Mutation series on a minibinder against an HPt domain-containing protein

The starting design was an 83-residue helical minibinder, modelled against a largely helical face of an HPt domain-containing protein from Flavobacteriia.

Target sequence: MSKAYDLSKVRELSDDDADFIKAMVETFIEEIPMDLEQLAMAVVNDDRGLVHEYAHKIKPTVDMFGLSCLYDVLVLEAWGKSEDEMEINEHFMRVQEELQKAVDQLKEDF

Starting design: GALNEEEKQKLLRELRNIKDFLAGYFPDEDIADEVIEDVEEAAKDENFSLDDAMEIMLGYAPYAKDPERYKKLIERFINALKK

Here is the predicted structure of the unmutated complex.
């Protein structure tokens, strides 16, 4: 099974400090499900302001943990600040799938 | 325990590295800059400790979107540095 996450950036930022890395992983596992729930509700409610807010909030975490959905997060963030009528459901679904997979794998690995 | 200069620089570097992450906890993201600046100023004191850093950072909880999530983040981060 391929990993949904890559800790290379976290290791570099922390100078490979195991306790710092563990703290960042624990934060991901605890915070991401709550943020994802809020983003999902914002998408269902067609609430552009909240889609922007939660996409923006998770963006540094998605980048730091090396998830493949960073582009999709950027699309959601920009869409939330625009009046563009583009369809975002597939972008959101990829973000949701990758975040949930990363949470599950981090729980197993840590 | 008072931090030596190397430990102070490590703390400040790591805070700067997570600034964008920290900023997401505030409706006014410029507050993350203020948190870091206050820790930097306090670190000029030769008796500065990680407990002082935590106290300063926790003092910003009233400005956070969710003060309890912010407090937990700060405690987790600072405690990891204590080893």

The binder sat on the target mainly through helices 1 and 4. Along helix 1, K10 and R13 formed salt bridges with the target's loop residues D17 and D15, respectively. Binder E14 lay against target F20, N17 hydrogen-bonded to the backbone of target L13, F21 rested on target T27, and Y25 hydrogen-bonded to target E31. Along helix 4, R69 paired with target E31 and D35, K72 with target E30, and R76 with target E26 and E30, while F77 and A80 touched target F20 and D19. Elsewhere, binder E29 hydrogen-bonded to target H56, and binder K65 paired with target E53.

All structures here were predicted, and the binding outcomes were computed from them rather than measured. Each variant carried one mutation in the template, meaning the best binder design up to that point.

1. R69Q was predicted to weaken affinity for the target greatly. In the template, this helix 4 arginine bridged to target E31 and D35 and lay against M34, despite the like charge of target K57 nearby. The variant could not be placed reliably on the target. Glutamine is shorter and uncharged, so the loss of the salt bridges was a likely cause.

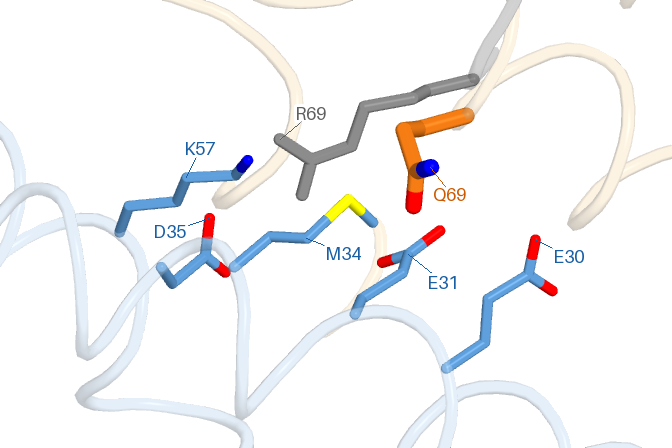
R69Q near target E30, E31, M34, D35 and K57, with the old side chain in gray, the new one in orange and target residues in blue. Dashes in these pictures mark polar contacts in a single prediction; the description keeps to bonds found in a majority of the models.

2. The Y25Q variant was modelled as binding far less tightly than the template. The tyrosine on helix 1 had both rested against target E31 and hydrogen-bonded to it, and with glutamine no dependable binding arrangement emerged. An amide can form hydrogen bonds too, but it probably lacked the reach and flat surface of the phenol ring.

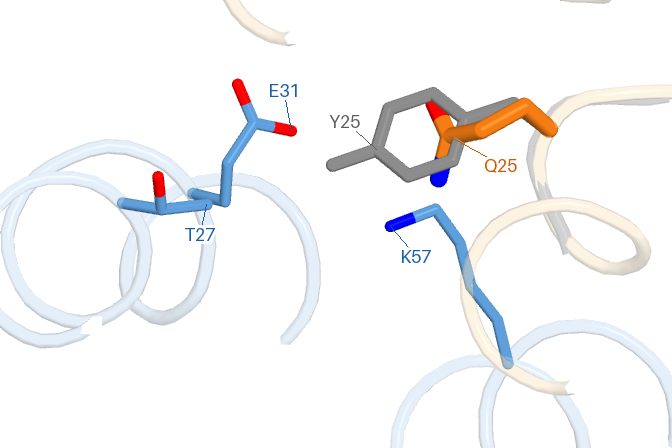
Y25Q laid onto the earlier design's pose, with target T27, E31 and K57.

3. Relative to the template, I18L strengthened the predicted association. Isoleucine on helix 1 had only grazed target F20, whereas leucine settled against target L13 and M24. Moving the branch point one carbon farther from the backbone appeared to suit this hydrophobic patch. The gain came despite the loss of hydrogen bonds from binder N17 to target L13 and from binder Y25 to target E31. I18L was carried forward.

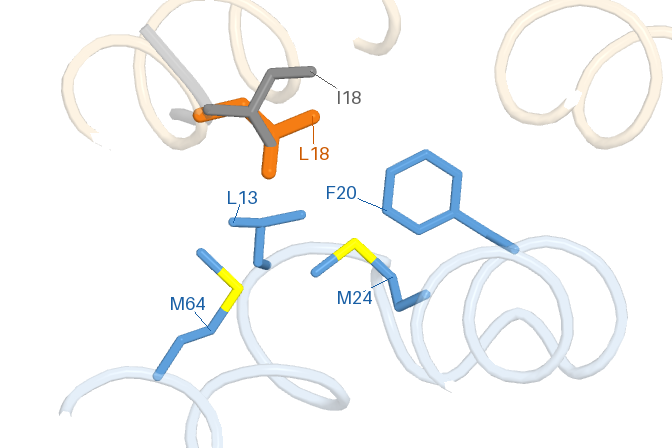
I18L with target L13, F20, M24 and M64.

4. For Y25R, computed binding was much weaker than that of the template. Y25 made only glancing contact with target T27, E31 and K57 in this template, yet the arginine variant had no trustworthy placement. Repulsion from target K57 may have contributed, but the tyrosine's sparse contacts did not explain so large a loss.

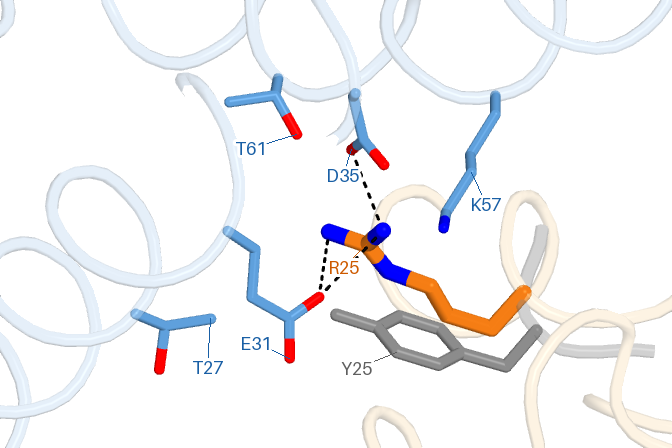
Y25R with target T27, E31, D35, K57 and T61.

5. Variant F77H was predicted to be affinity-enhancing. The phenylalanine on helix 4 had lain against target F20, A23 and M24. Histidine kept the contacts with A23 and M24 and added a hydrogen bond to target T27. A smaller ring with polar nitrogens plausibly suited this spot, where hydrophobic surface meets polar groups. F77H joined I18L in the template.

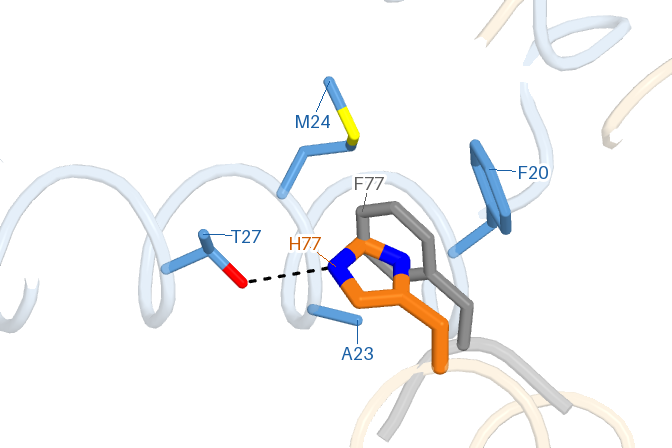
F77H with target F20, A23, M24 and T27.

6. Y25H sharply weakened predicted affinity. In the updated template, Y25 again hydrogen-bonded to target E31, and it rested against both E31 and target K57. The histidine variant gave no credible complex from which to read contacts. A ring alone was apparently not enough, perhaps because imidazole cannot carry a hydrogen-bond donor as far out as the tyrosine hydroxyl.

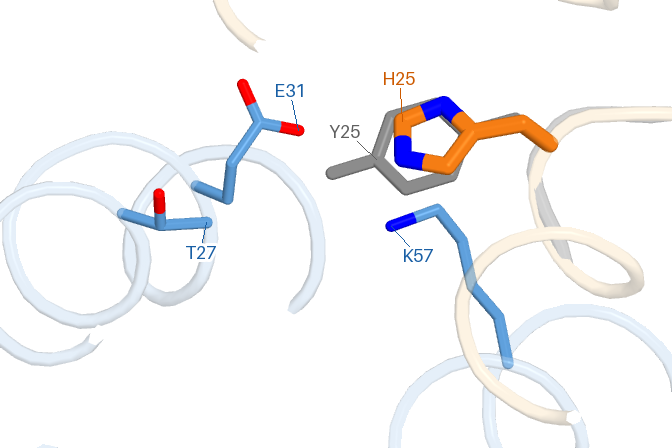
Y25H superposed on the earlier design's pose, with target T27, E31 and K57.

7. The Y25Q variant, now made on the I18L/F77H template, was predicted to bind less tightly than that template. The tyrosine's contacts with target E31 and K57 disappeared, and the binder took up a different position in which Q25 merely brushed target D17. The shift suggested that the tyrosine helped set the binder's orientation on the target.

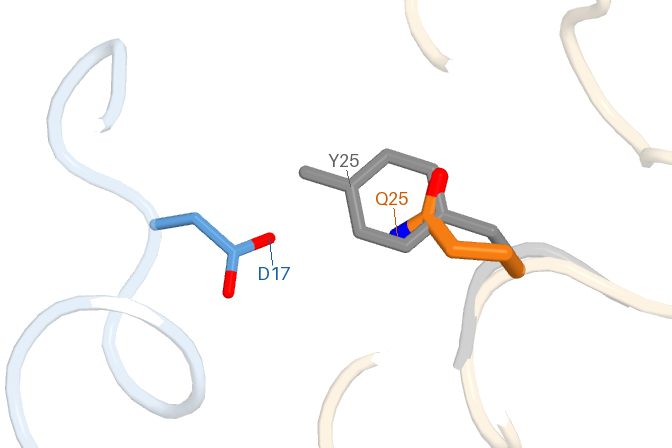
Y25Q with target D17, showing the old binder laid onto the new pose.

8. Relative to the template, R69N greatly weakened the modelled association. The arginine had reached target E31 and D35 and leaned on M34, while the variant's position on the target was left uncertain. Like glutamine, asparagine offers a neutral amide, on an even shorter side chain. It presumably had neither the length nor the charge to engage this acidic pair.

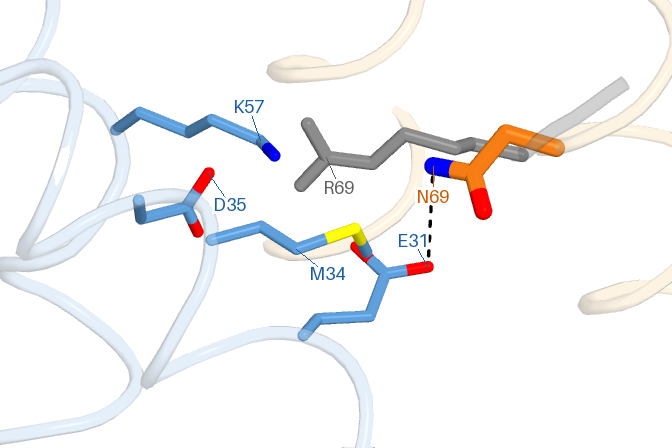
R69N with target E31, M34, D35 and K57.

9. With G24K, predicted binding fell far below that of the template. The glycine on helix 1 had been just within reach of target K57, and no reliable docked structure resulted with lysine in its place. A long, positive side chain could have crowded the interface, repelled K57, or both. This variant could not separate those explanations.

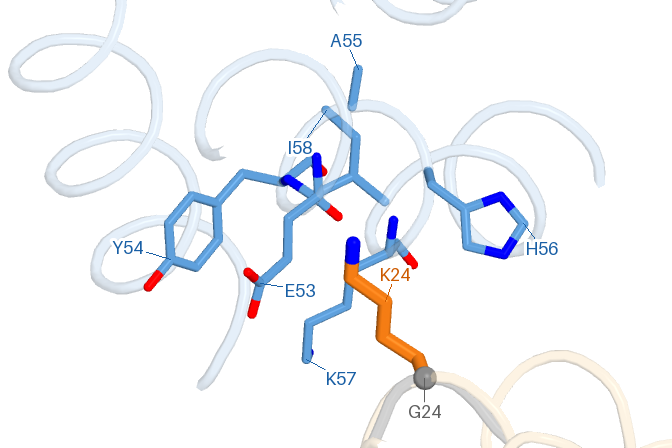
G24K laid onto the earlier design's pose, beside target residues E53 through I58.

10. Variant E14I was computed to be strongly affinity-enhancing. The glutamate on helix 1 had touched target F20 while holding its negative charge close to target D17. Isoleucine fitted against target S14, D15 and F20, and the likely benefit was a nonpolar partner for F20, possibly helped by relief of the repulsion. Binder K10 also gained packing against target D15 and D17, as did binder R69 against target E31, while binder H77 lost its hydrogen bond to target T27. The template became E14I/I18L/F77H.

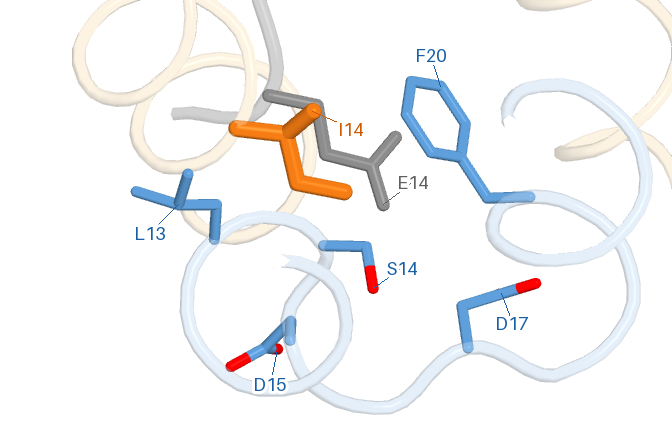
E14I with target L13, S14, D15, D17 and F20.

11. N17Y lowered the expected affinity. The asparagine on helix 1 had touched target L13 and hydrogen-bonded to its backbone, and tyrosine kept only the packing. Binder R13 picked up a hydrogen bond to that backbone and binder I14 gained contact with L13, but R13 lost its salt bridge to target D15, and binder K10 lost its packing against target D15 and D17. The bulkier ring seemed to disturb the helix's fit along the target loop.

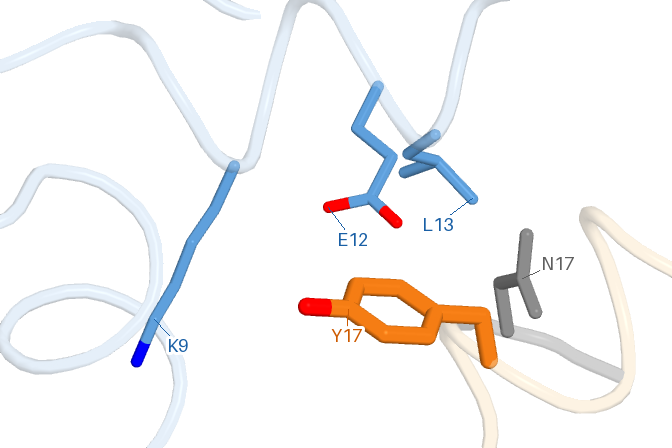
N17Y with target K9, E12 and L13.

12. The N47D variant was predicted to bind about as tightly as the template. Position 47 lay in a binder loop, where neither asparagine nor aspartate made any consistent contact with the target. The added charge was probably too far from the interface to matter, and the mutation was not kept.

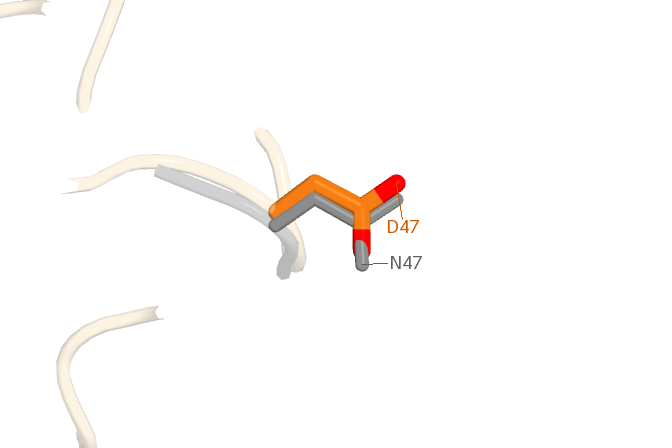
N47D, with no target residue close enough to be drawn.

13. Relative to the template, L18H left the computed association about the same. Leucine had contacted target L13, F20 and M64. Histidine kept these, added target S14 and M24, and hydrogen-bonded to S14. Binder F21 also reached target M24, and binder H77 gained contact with target T27 and a hydrogen bond to the backbone of target A23. The cost of burying a polar ring may have offset the extra contacts. The template retained L18.

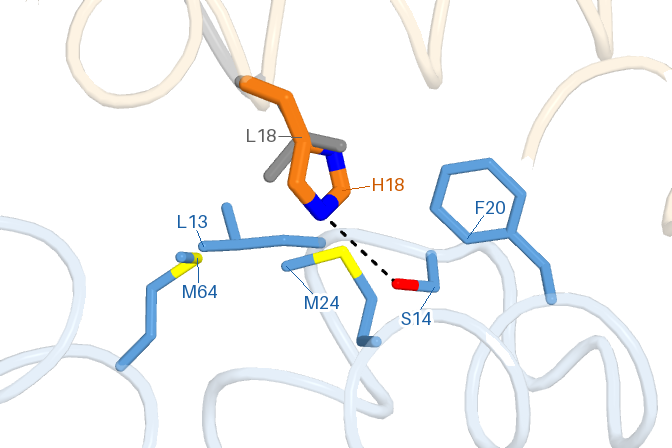
L18H with target L13, S14, F20, M24 and M64.

14. For Y25R on the E14I/I18L/F77H template, modelled binding was much weaker. Arginine lost the tyrosine's hydrogen bond to target E31 and its packing against E31 and K57, and it brought a positive charge near that lysine without forming a salt bridge to E31. Along helix 1, binder K10 lost contact with target D15, N17 its hydrogen bond to target L13, and L18 its contact with target F20. Losing the ring, compounded by repulsion, appeared to loosen much of the helix.

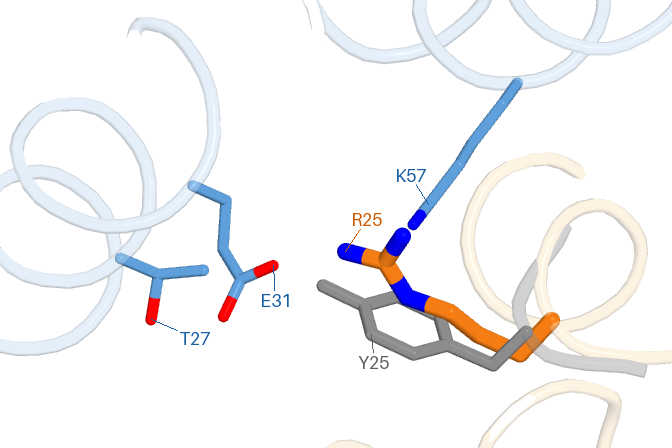
Y25R with target T27, E31 and K57.

15. Variant N17F was predicted to be affinity-lowering. Phenylalanine still lay against target L13, but its side chain could not replace the asparagine's hydrogen bond to the backbone. Binder K10 lost its packing against target D15 and D17, and binder I14 drew away from target S14. The similar outcomes with tyrosine and phenylalanine suggested that a compact polar side chain fitted here better than a large ring.

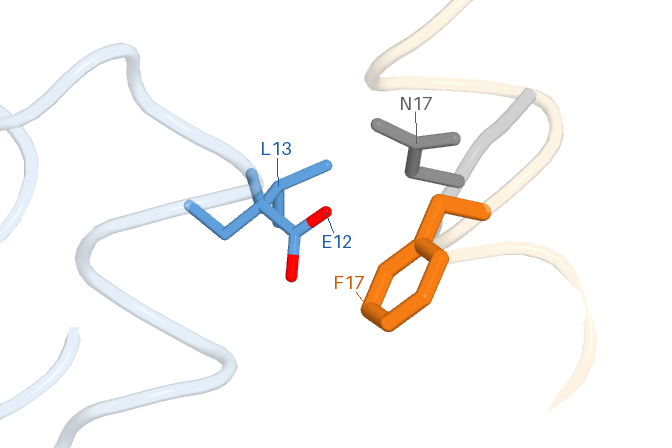
N17F with target E12 and L13.

16. I14Q greatly reduced predicted affinity. Isoleucine had covered target S14, D15 and F20, whereas glutamine touched S14 and F20 and hydrogen-bonded to the S14 backbone. Binder H77 regained its hydrogen bond to target T27, but binder K10, L18 and L81 lost contact with target D15, L13 and F20, respectively. Since neutral glutamine also fared poorly, isoleucine's advantage over glutamate probably owed much to nonpolar packing, beyond the removal of a charge.

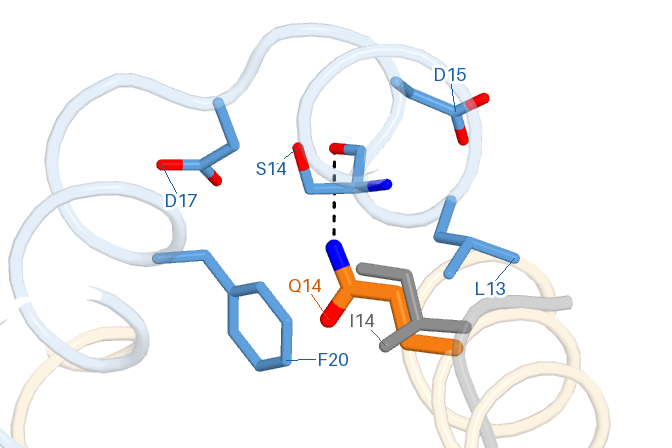
I14Q with target L13, S14, D15, D17 and F20.

17. The R13K variant was expected to bind about as tightly as the template. The arginine on helix 1 had formed a salt bridge with target D15, which lysine scarcely reached, and binder K10 also lost its packing against D15. That bridge apparently contributed little, as is common for ion pairs that compete with water. The template retained R13.

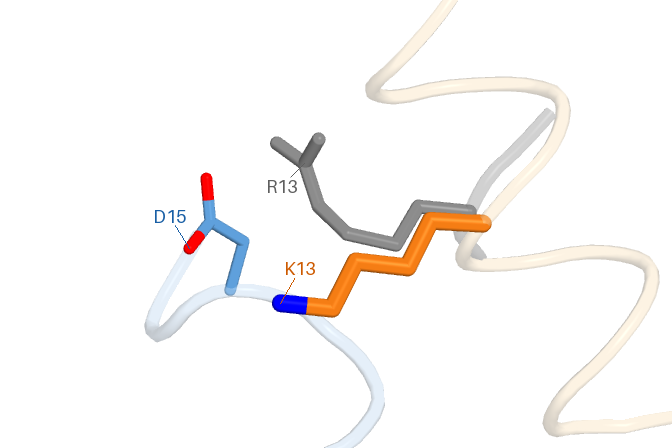
R13K with target D15.

18. Relative to the template, R69Y weakened the predicted association. Tyrosine rested against target E30 and E31 and hydrogen-bonded to both, replacing the arginine's salt bridges to target E31 and D35 and its contact with M34. Binder L73 gained contact with target T27, while binder L18 and K72 lost packing against target M64 and E30, respectively. Neutral hydrogen bonds seemed an incomplete substitute for charge pairing on this acidic surface.

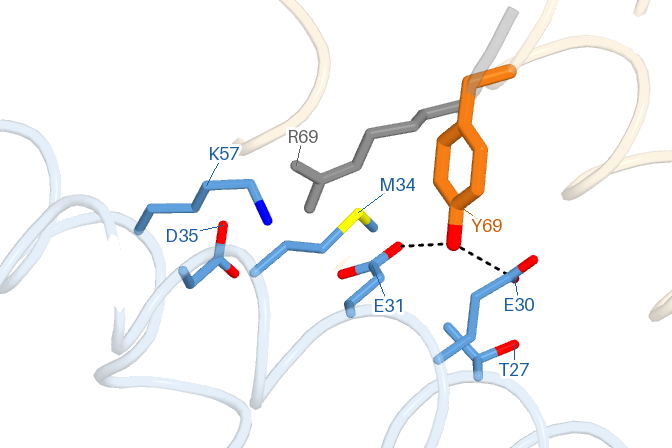
R69Y with target T27, E30, E31, M34, D35 and K57.

19. With R76T, computed binding was on par with that of the template. The helix 4 arginine had touched target A23 and E26, formed salt bridges with E26 and E30, and hydrogen-bonded to T27. Threonine kept only the contact with A23. The contacts did not explain why so much could be lost without a penalty. The mutation was not carried forward.

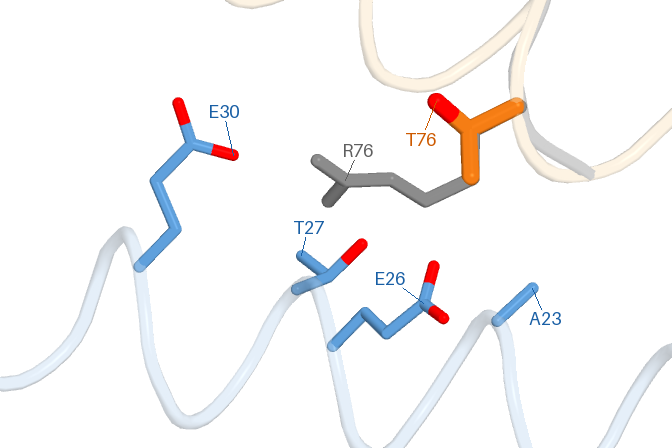
R76T with target A23, E26, T27 and E30.

The best design overall was E14I/I18L/F77H. It was predicted to bind far more strongly than the starting design, and its interface was modelled with confidence.

Final design: GALNEEEKQKLLRILRNLKDFLAGYFPDEDIADEVIEDVEEAAKDENFSLDDAMEIMLGYAPYAKDPERYKKLIERHINALKK

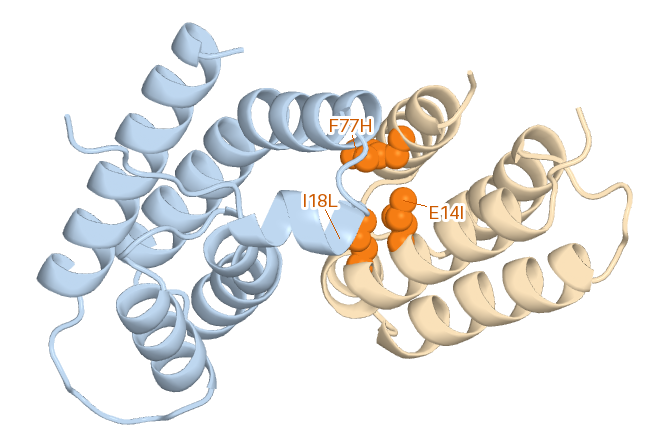
The whole final complex, with the target in pale blue, the binder in pale orange and the side chains changed by E14I/I18L/F77H as orange spheres.

Against this target, the predictions favored a binder that covered the hydrophobic patch of target L13, F20, M24 and M64 while holding the acidic surface around target E31 and D35. At the patch, binder position 14 did best with nonpolar isoleucine, far ahead of glutamate or glutamine. Position 18 preferred leucine to isoleucine and accepted histidine about equally well, which suggested that shape and reach mattered most there. Position 77 favored histidine over phenylalanine. In the final model, that ring lay against target F20, A23 and M24 and hydrogen-bonded to the M24 backbone, although its hydrogen-bond partner varied between models.

At the acidic surface, the predictions favored binder Y25, with its long ring and its hydrogen bond to target E31, and binder R69, with a positive charge reaching both target E31 and D35. Every replacement tried at either position lowered predicted affinity. They also favored a compact asparagine at binder position 17, bonded to the backbone of target L13. The changes to avoid were large aromatics at 17, neutral residues at 69, and positive side chains at 24 or 25, next to target K57. Binder positions 13, 47 and 76 each tolerated the one substitution tried, so a salt bridge in a model did not by itself mark a residue as essential.